# Shaping a nanobody against an alphaproteobacterial inclusion body protein

Target, an inclusion body protein from Alphaproteobacteria: MATINIMVAVDVETAQSTASGNVITKGLYMIDTTGYEGTAEGGNELTTPCNAGDTLVWTIYPINPSDNIAITGFTGTAVNDKIFQNLGQQKTPAGVVYWTCAINFGTQSGSYQYSLNISMSGKSYTYDPFVKVTAN

Starting nanobody: EVQLVESGGGLVQAGGSLRLSCAASGFTVSDYIMYWYRQAPGKQRVVVASINTDGGTNYSNSVKGRFTISRDNAKNTVYLQMNSLKPEDTAVYYCARLVPSGGLFTLHWGQGTQVTVSS

This is the structural model for those sequences.
Amino acid sequence: MATINIMVAVDVETAQSTASGNVITKGLYMIDTTGYEGTAEGGNELTTPCNAGDTLVWTIYPINPSDNIAITGFTGTAVNDKIFQNLGQQKTPAGVVYWTCAINFGTQSGSYQYSLNISMSGKSYTYDPFVKVTAN
Amino acid sequence: EVQLVESGGGLVQAGGSLRLSCAASGFTVSDYIMYWYRQAPGKQRVVVASINTDGGTNYSNSVKGRFTISRDNAKNTVYLQMNSLKPEDTAVYYCARLVPSGGLFTLHWGQGTQVTVSS
């Protein structure tokens, strides 16, 4: 049983200026609360270890607080194969926006790619991390 | 003071039904994702059902079709209706709230209520 927090920090200027098309290559940093240390800047893919049935929570923050950034959705294998159940955006009473899902209890052990769709200053970008699921 | 108080547990024969209640105080249940978890003897605590702020629900495969999570906002209470109970459903059932704490989201737990399903 776990609630796993996945935190995304973005240097919006760097991410936009170095993107390959709409794919973020630098300036995006992901960490999670599973004891994983750091994601290397740009081009690296966070792999979050989890168990089937775990709750995942994503939050996103701009490194420069005056920048506008939001997760706008998810695509990729984890979405298409219904690994992420009840995936959706939520907001706390204080207005903090987050995304959450449950890892489908029936998920077989394996690594499942997903893509974060991210809006930065009104333009759309993607970044492609993974979850590594241990079956129940 | 924030509290989650579970009730409605007990001993029931296989095939029977129970309705668990989670009475909340100190916050509004519809503002948070609320969960039912269970912990069987010697096993880890696992999610059974959830209800989102917009009312969307999710269930583990082992209970889907038999259990229903709901809430009554006027009573500030979350329910778990458990039908067609099996001995494998024997566990302590916990209500939980997903809350922000120091920039992270964590679960705030109730004290639990015992459900025992006899053959």
């Amino acid at each position: 049983m776990a609630t796993i927090n996945i935190m995304v920090a973005v240097d919006v200027e760097t991410a936009q200026s170095t993107a390959s098309g709409n794919v973020i290559t630098k300036g995006l940093y992901m960490i999670d609360t599973t004891g994983y240390e750091g994601t290397a800047e740009g081009g690296n893919e966070l792999t979050t270890p989890c168990n089937a049935g775990d709750t995942l929570v994503w939050t996103i923050y701009p490194i420069n607080p005056s920048d506008n950034i939001a997760i706008t959705g998810f695509t990729g294998t984890a979405v298409n194969d219904k690994i992420f159940q009840n995936l959706g955006q939520q907001k706390t009473p204080a207005g903090v926006v987050y995304w959450t899902c449950a890892i489908n209890f029936g998920t077989q052990s394996g690594s499942y790619q997903y893509s974060l769709n991210i809006s930065m200053s009104g333009k759309s970008y993607t970044y492609d991390p993974f979850v590594k699921v241990t079956a129940n | 003071e924030v509290q989650l108080v579970e009730s409605g547990g007990g001993l029931v024969q296989a095939g029977g039904s129970l309705r668990l209640s989670c009475a909340a105080s100190g916050f509004t249940v519809s503002d948070y994702i609320m969960y039912w978890y269970r912990q069987a003897p010697g096993k880890q605590r696992v999610v059974v059902a959830s209800i989102n702020t917009d009312g969307g629900t999710n269930y583990s495969n082992s209970v889907k079709g038999r259990f229903t999570i709901s809430r009554d906002n006027a009573k500030n209470t979350v329910y778990l209706q458990m039908n067609s109970l099996k001995p494998e459903d024997t566990a302590v059932y916990y209500c939980a709230r997903l809350v922000p704490s120091g920039g992270l989201f964590t679960l705030h737990w109730g004290q639990g209520t015992q459900v025992t399903v006899s053959s």

The target site consists mostly of strands, which carry Thr3, Asn5, Met7, Thr55, Val57, Gln90, Thr92, Val96, Tyr98, Thr100 and Ala102. Loops add Gln85, Asn86, Pro93 and Phe105. The binder also has a Phe105, in CDR3, its third binding loop. Numbering is sequential along each chain and follows no antibody scheme.

Every structure and binding effect here is computed, not measured. Each variant is compared with the parent sequence, meaning the best design so far, and its swaps carry forward only where stated.

## The binding loops and their surroundings

How do Y32P and F105W change binding?

Result: They sharply erode predicted binding. In the parent, binder Tyr32 rests on target Pro93, while binder Phe105 lies against target Val57, Thr59, Thr92 and Tyr98 and hydrogen-bonds through its backbone to Asn5. The variant cannot be placed reliably. Tryptophan may be too bulky, or proline may distort CDR1.

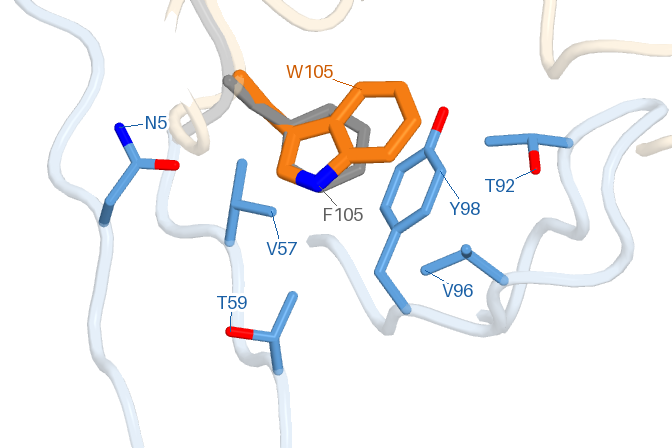
F105W near target Asn5, Val57, Thr92 and Tyr98, with the old side chain gray, the new one orange and target residues blue. Each close-up shows one of several predicted models, with close polar atoms joined by dashes; the text goes by what most predictions agree on, which may be fewer bonds.

Is the S50K variant predicted to bind more strongly?

Result: No, it appears to bind far more weakly. Binder Ser50, in CDR2, has no lasting target contact, yet lysine leaves the bound arrangement uncertain. A long, charged side chain may simply not fit here.

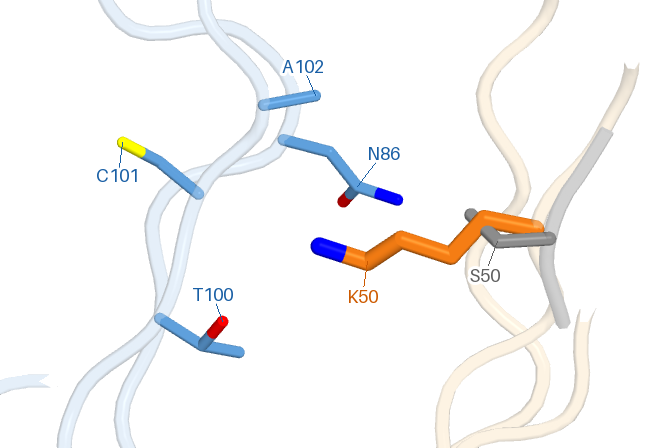
S50K near target Asn86, Thr100 and Ala102.

How do G56S and V99Y change affinity?

Result: They leave predicted affinity about unchanged. Binder Gly56 only grazes target Asn86, and serine finds no regular partner. Neither valine nor tyrosine at binder position 99 engages the target steadily.

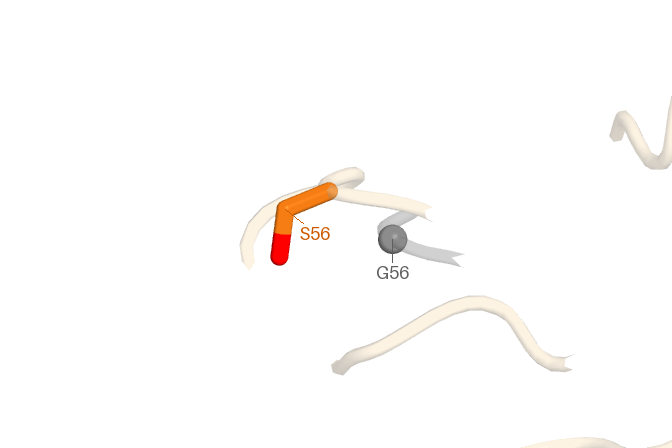
G56S, with no target residue near enough to draw.

With N58A and L107Q, would the binder hold on more firmly?

Result: No, its modelled hold is about as firm as before. Binder Asn58 brushes target Gln85, Asn86 and Ala102, whereas alanine settles against Gln85 and Asn86. Binder Gln107 skims target Thr3, as leucine does, and just reaches Thr55.

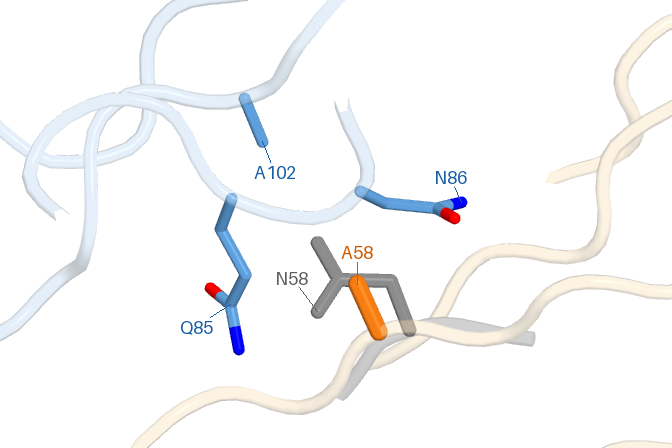
N58A beside target Gln85, Asn86 and Ala102.

Briefly, what does L104S do to binding?

Result: It greatly erodes predicted binding. Binder Leu104, in CDR3, nestles against target Asn5, Met7 and Thr33. With small, polar serine, no dependable complex emerges, suggesting that leucine's nonpolar bulk anchors the loop.

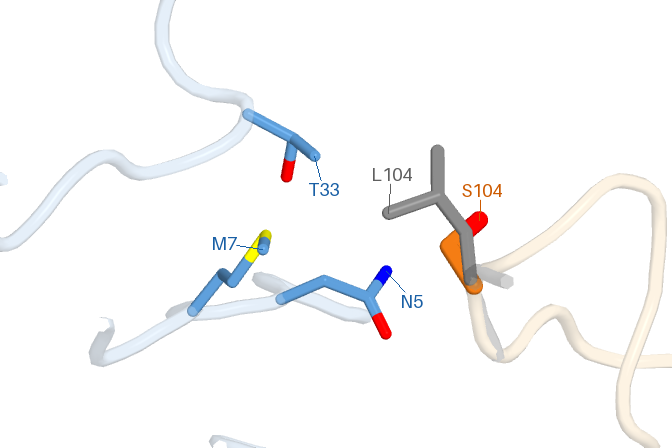
L104S beside target Asn5, Met7 and Thr33.

Is the variant with D31N and F105H predicted to bind more strongly?

Result: No, it appears to bind much more weakly. The parent sets binder Asp31 against target Pro93 and binder Phe105 across the strands, but the variant has no trustworthy placement. Histidine, smaller and more polar, may suit target Val57 and Tyr98 poorly, although D31N could contribute.

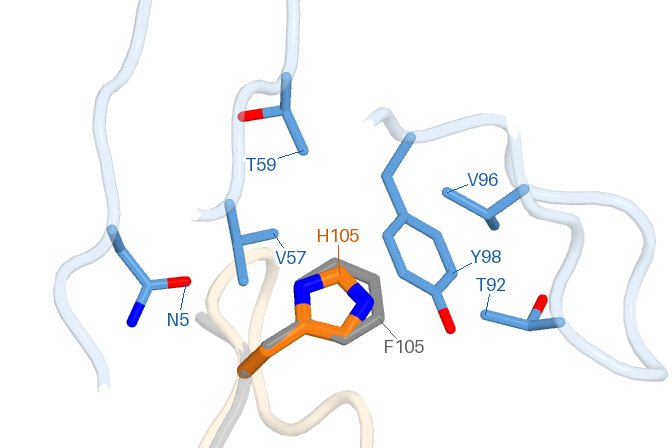
F105H among target Asn5, Val57, Thr92 and Tyr98.

How do D31M and N52Y affect affinity?

Result: Computed affinity stays about level. Binder Met31 preserves the contact with target Pro93, so a negative charge seems unnecessary there. Binder Tyr52 leans on target Asn86, replacing asparagine's faint contacts with Asn86 and Gln90, while binder Val47 leaves target Gly53.

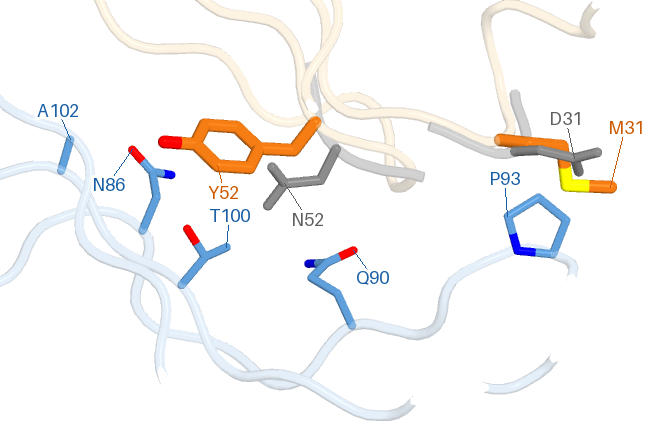
N52Y and D31M with target Asn86, Gln90 and Pro93.

Would N58M and F105S give the binder a firmer hold?

Result: No, the predicted hold is far weaker. The parent has light contacts at binder Asn58 and extensive ones at binder Phe105, while the variant finds no convincing position. Losing the aromatic ring is the likelier cause, but the swaps are not tested separately.

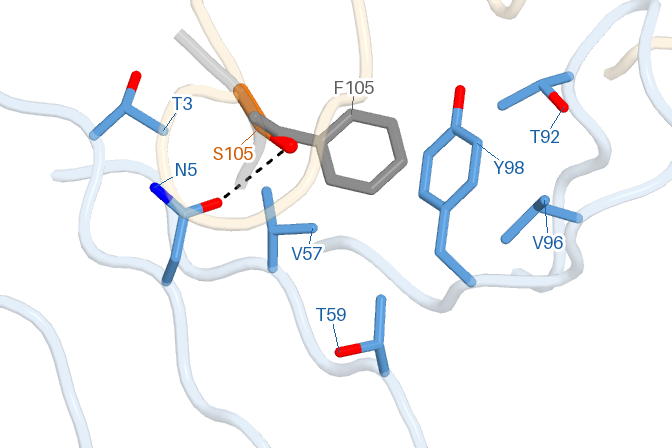
F105S among target Asn5, Val57, Thr92 and Tyr98.

## Around the target's Gln85 loop and first strand

In short, how do Y32E and N58Q change binding?

Result: They erode predicted binding. Binder Gln58 gains a hydrogen bond to target Gln85, but binder Glu32 lacks tyrosine's contact with target Pro93, and binder Thr53 loses its hydrogen bond to target Gln90. The losses apparently outweigh the gain.

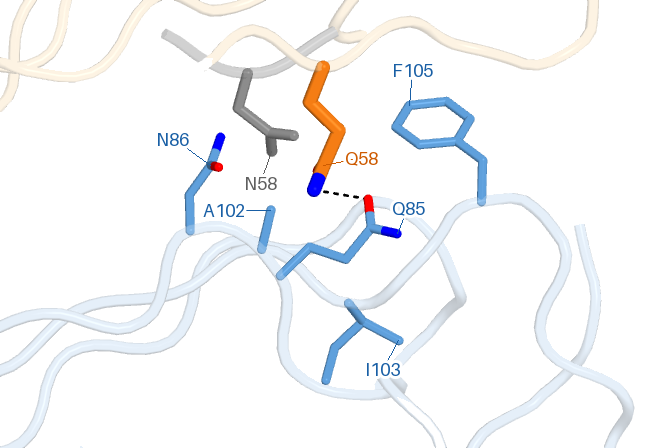
N58Q near target Gln85, Asn86 and Ala102.

Is the N58L variant predicted to bind more strongly?

Result: Yes, it appears to bind more strongly, and it becomes the parent sequence. Binder Leu58 fits against target Gln85, Asn86 and Ala102, which asparagine hardly reaches. Its branched, nonpolar side chain probably covers the alanine methyl group and the carbon portions of the polar neighbours.

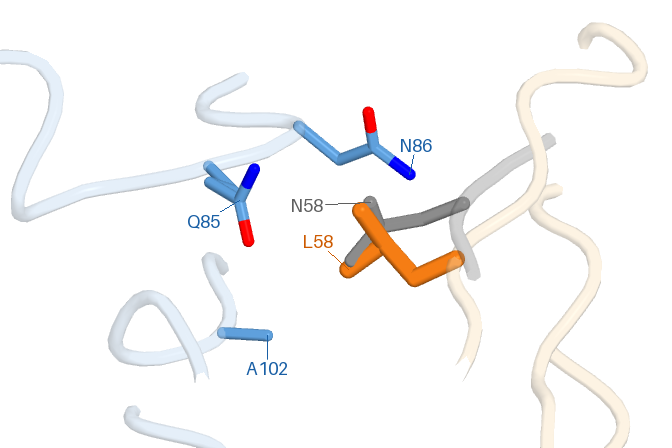
N58L beside target Gln85, Asn86 and Ala102.

How do D54Q and L107E change affinity?

Result: They leave expected affinity much the same. Binder Glu107 turns a glancing contact with target Thr3 into a hydrogen bond, while binder position 54 remains without a steady partner. The cost of stripping water from glutamate may offset the bond.

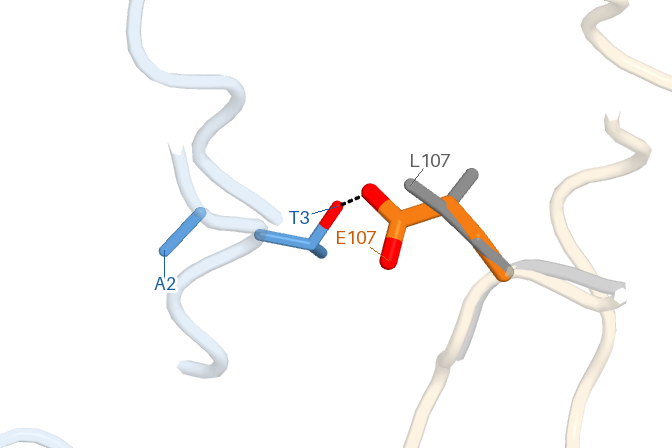
L107E beside target Ala2 and Thr3.

With L58N and L107F, would the binder grip more firmly?

Result: No, it is predicted to grip less firmly. Binder Asn58 keeps target Asn86 but gives up close contact with Gln85 and Ala102. Binder Phe107 meets target Met1 and Thr55, and binder Val46 meets target Phe105. These additions apparently cannot make up for undoing N58L.

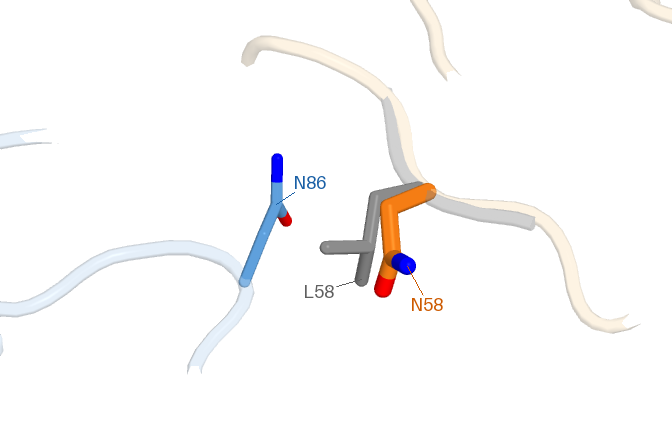
L58N beside target Asn86, with the old binder overlaid on the new pose.

## The strands around target Gln90 and their flanks

Put briefly, what do I33T and Y35H do to binding?

Result: They weaken modelled binding. Binder Ile33 covers target Gln90 and Thr100, whereas threonine hydrogen-bonds to Tyr98. Either ring at binder position 35 only skims target Thr55. Binder Asn52 and Thr53 gain contacts with target Gln90, but binder Leu58 leaves target Ala102. The new contacts may be a poor trade for nonpolar packing.

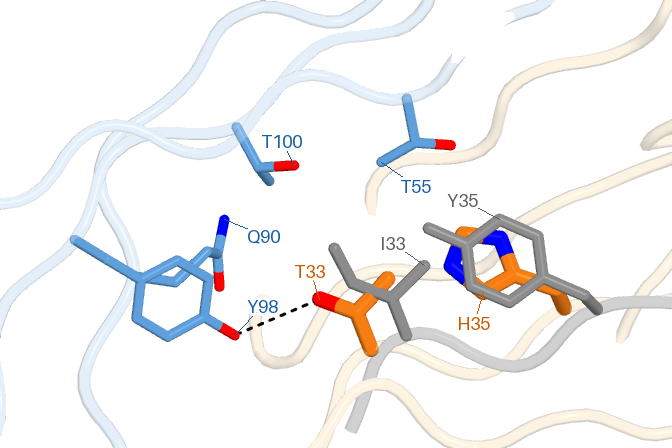
I33T and Y35H with target Thr55, Gln90, Tyr98 and Thr100.

Is the variant with N52S and L107Q predicted to bind more strongly?

Result: No, it appears to bind more weakly. Binder Ser52 loses asparagine's slight contact with target Asn86, and binder Gln107 only brushes target Thr3 and Thr55. Binder Asp31, Thr53 and Leu58 also lose their interactions with target Pro93, Gln90 and Ala102, respectively. Since L107Q is tolerated alongside N58A, N52S is the likelier cause, perhaps by shifting CDR2.

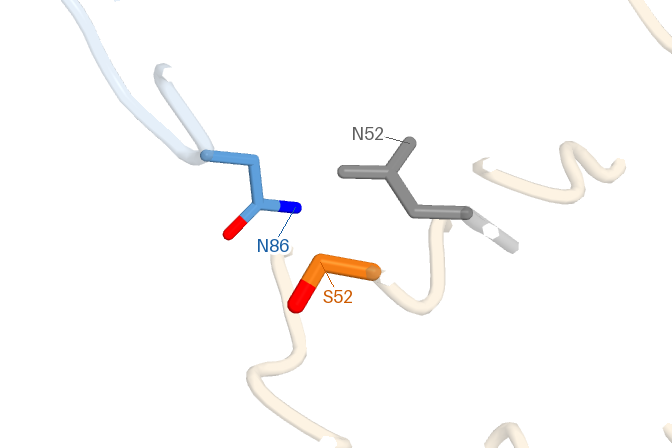
N52S near target Asn86.

How do L58Q and P100Y affect affinity?

Result: Predicted affinity hardly moves. Binder Gln58 stays snug only against target Asn86. Binder Tyr100 keeps proline's contact with target Thr92, adds Val96 and hydrogen-bonds to Tyr61. Binder Ile33 shifts from target Thr100 to Tyr98, which binder Leu98 also reaches, and binder Leu104 leaves target Thr33. Gains and losses may cancel.

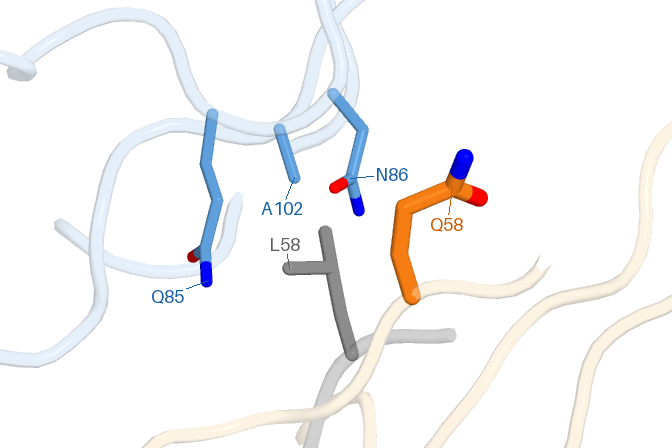
L58Q beside target Gln85, Asn86 and Ala102.

Would P100L and L107E make the binder hold on more firmly?

Result: Yes, the computed hold is firmer, and both swaps enter the parent sequence. Binder Leu100 reaches target Val96 as well as Thr92, and binder Glu107 hydrogen-bonds to target Thr3. Binder Leu58 gains target Phe105, while binder Leu104 loses target Thr33. L107E brings no gain alongside D54Q, so leucine's longer nonpolar reach may matter more, though no variant isolates it.

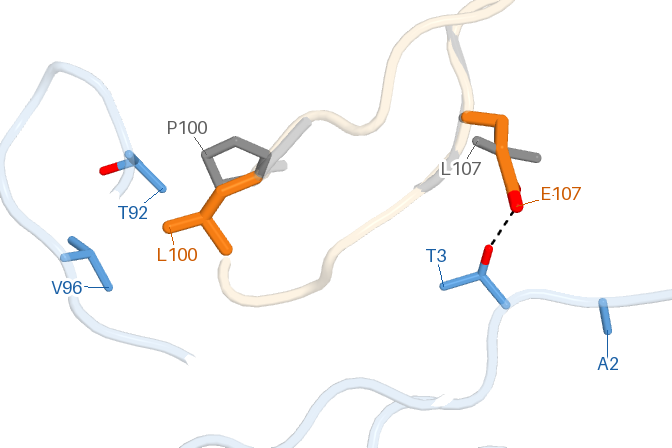
P100L and L107E with target Ala2, Thr3, Thr92 and Val96.

How do D54Q and G56N change binding?

Result: They boost predicted binding, and both carry forward. Binder Gln54 hydrogen-bonds to target Gln90, where aspartate has no steady partner, and binder Asn56 grazes target Asn86 as glycine does. The bond may help, but it is absent from the earlier D54Q variant, so it could depend on binder Asn56 or Leu100.

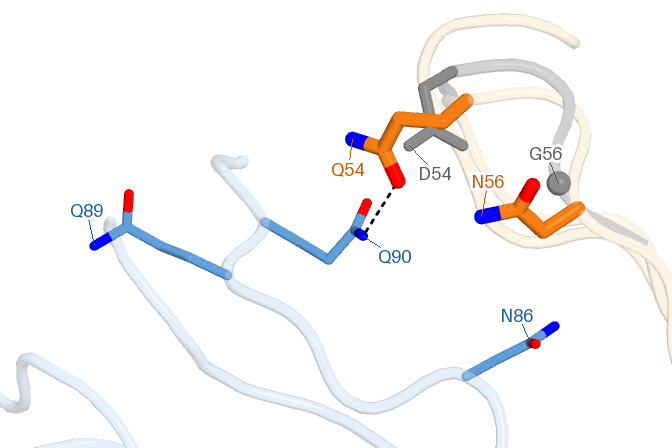
D54Q and G56N with target Asn86, Gln89 and Gln90.

Is the variant with N52H and T57E predicted to bind more strongly?

Result: No, it appears to bind more weakly. Binder His52 presses against and hydrogen-bonds to target Gln90, which asparagine only brushes. Binder position 57 stays in faint contact with target Asn86, and binder Glu107 adds a hydrogen bond to the backbone of target Thr3. These contacts do not explain the decline.

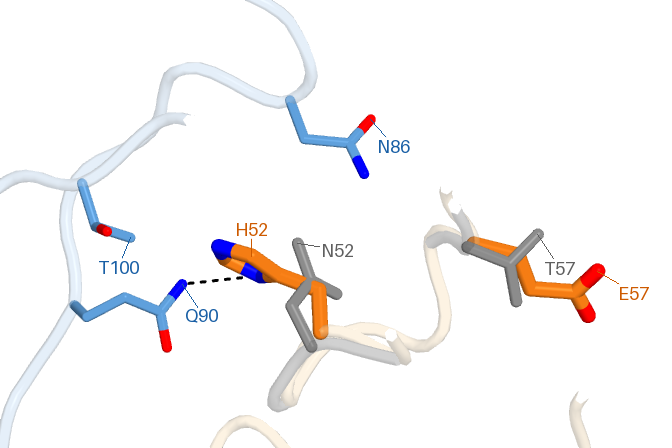
N52H and T57E with target Asn86, Gln90 and Thr100.

## The whole interface

The best design carries D54Q, G56N, N58L, P100L and L107E. It is predicted to bind far better than the starting nanobody, with a confidently modelled interface.

Final sequence: EVQLVESGGGLVQAGGSLRLSCAASGFTVSDYIMYWYRQAPGKQRVVVASINTQGNTLYSNSVKGRFTISRDNAKNTVYLQMNSLKPEDTAVYYCARLVLSGGLFTEHWGQGTQVTVSS

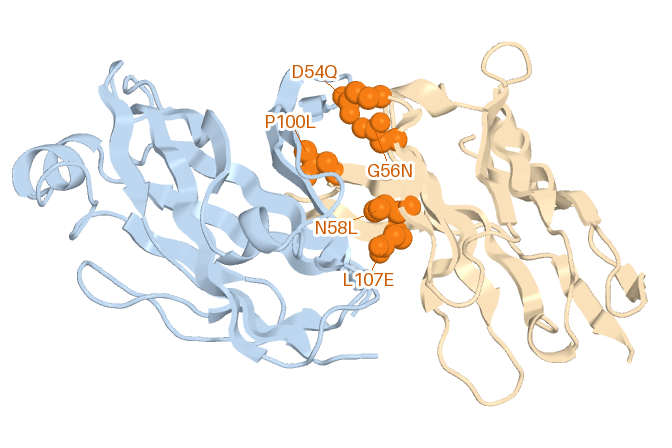
The final complex, with the target pale blue, the binder pale orange and side chains that differ from the start as orange spheres.

The predictions favor a nonpolar CDR3 laid across the target's strands: binder Leu104 on target Asn5 and Met7, binder Phe105 on target Val57, Thr92 and Tyr98, and binder Leu100 on target Thr92 and Val96. In CDR2, they favor binder Leu58 against target Gln85 and Asn86. They also support keeping binder Tyr32 on target Pro93 and binder Ile33 on target Thr100, though that evidence comes from paired swaps.

Around this packing, the favored design uses polar side chains for hydrogen bonds: binder Thr53 and Gln54 to target Gln90, binder Tyr35 to target Thr55, and binder Glu107 to target Thr3. An added hydrogen bond does not reliably improve predicted binding, especially when packing is lost.

In the binder, the predictions argue against lysine at position 50 and serine at 104. Less directly, they discourage serine or histidine at 52, and replacing Phe105 with tryptophan, histidine or serine.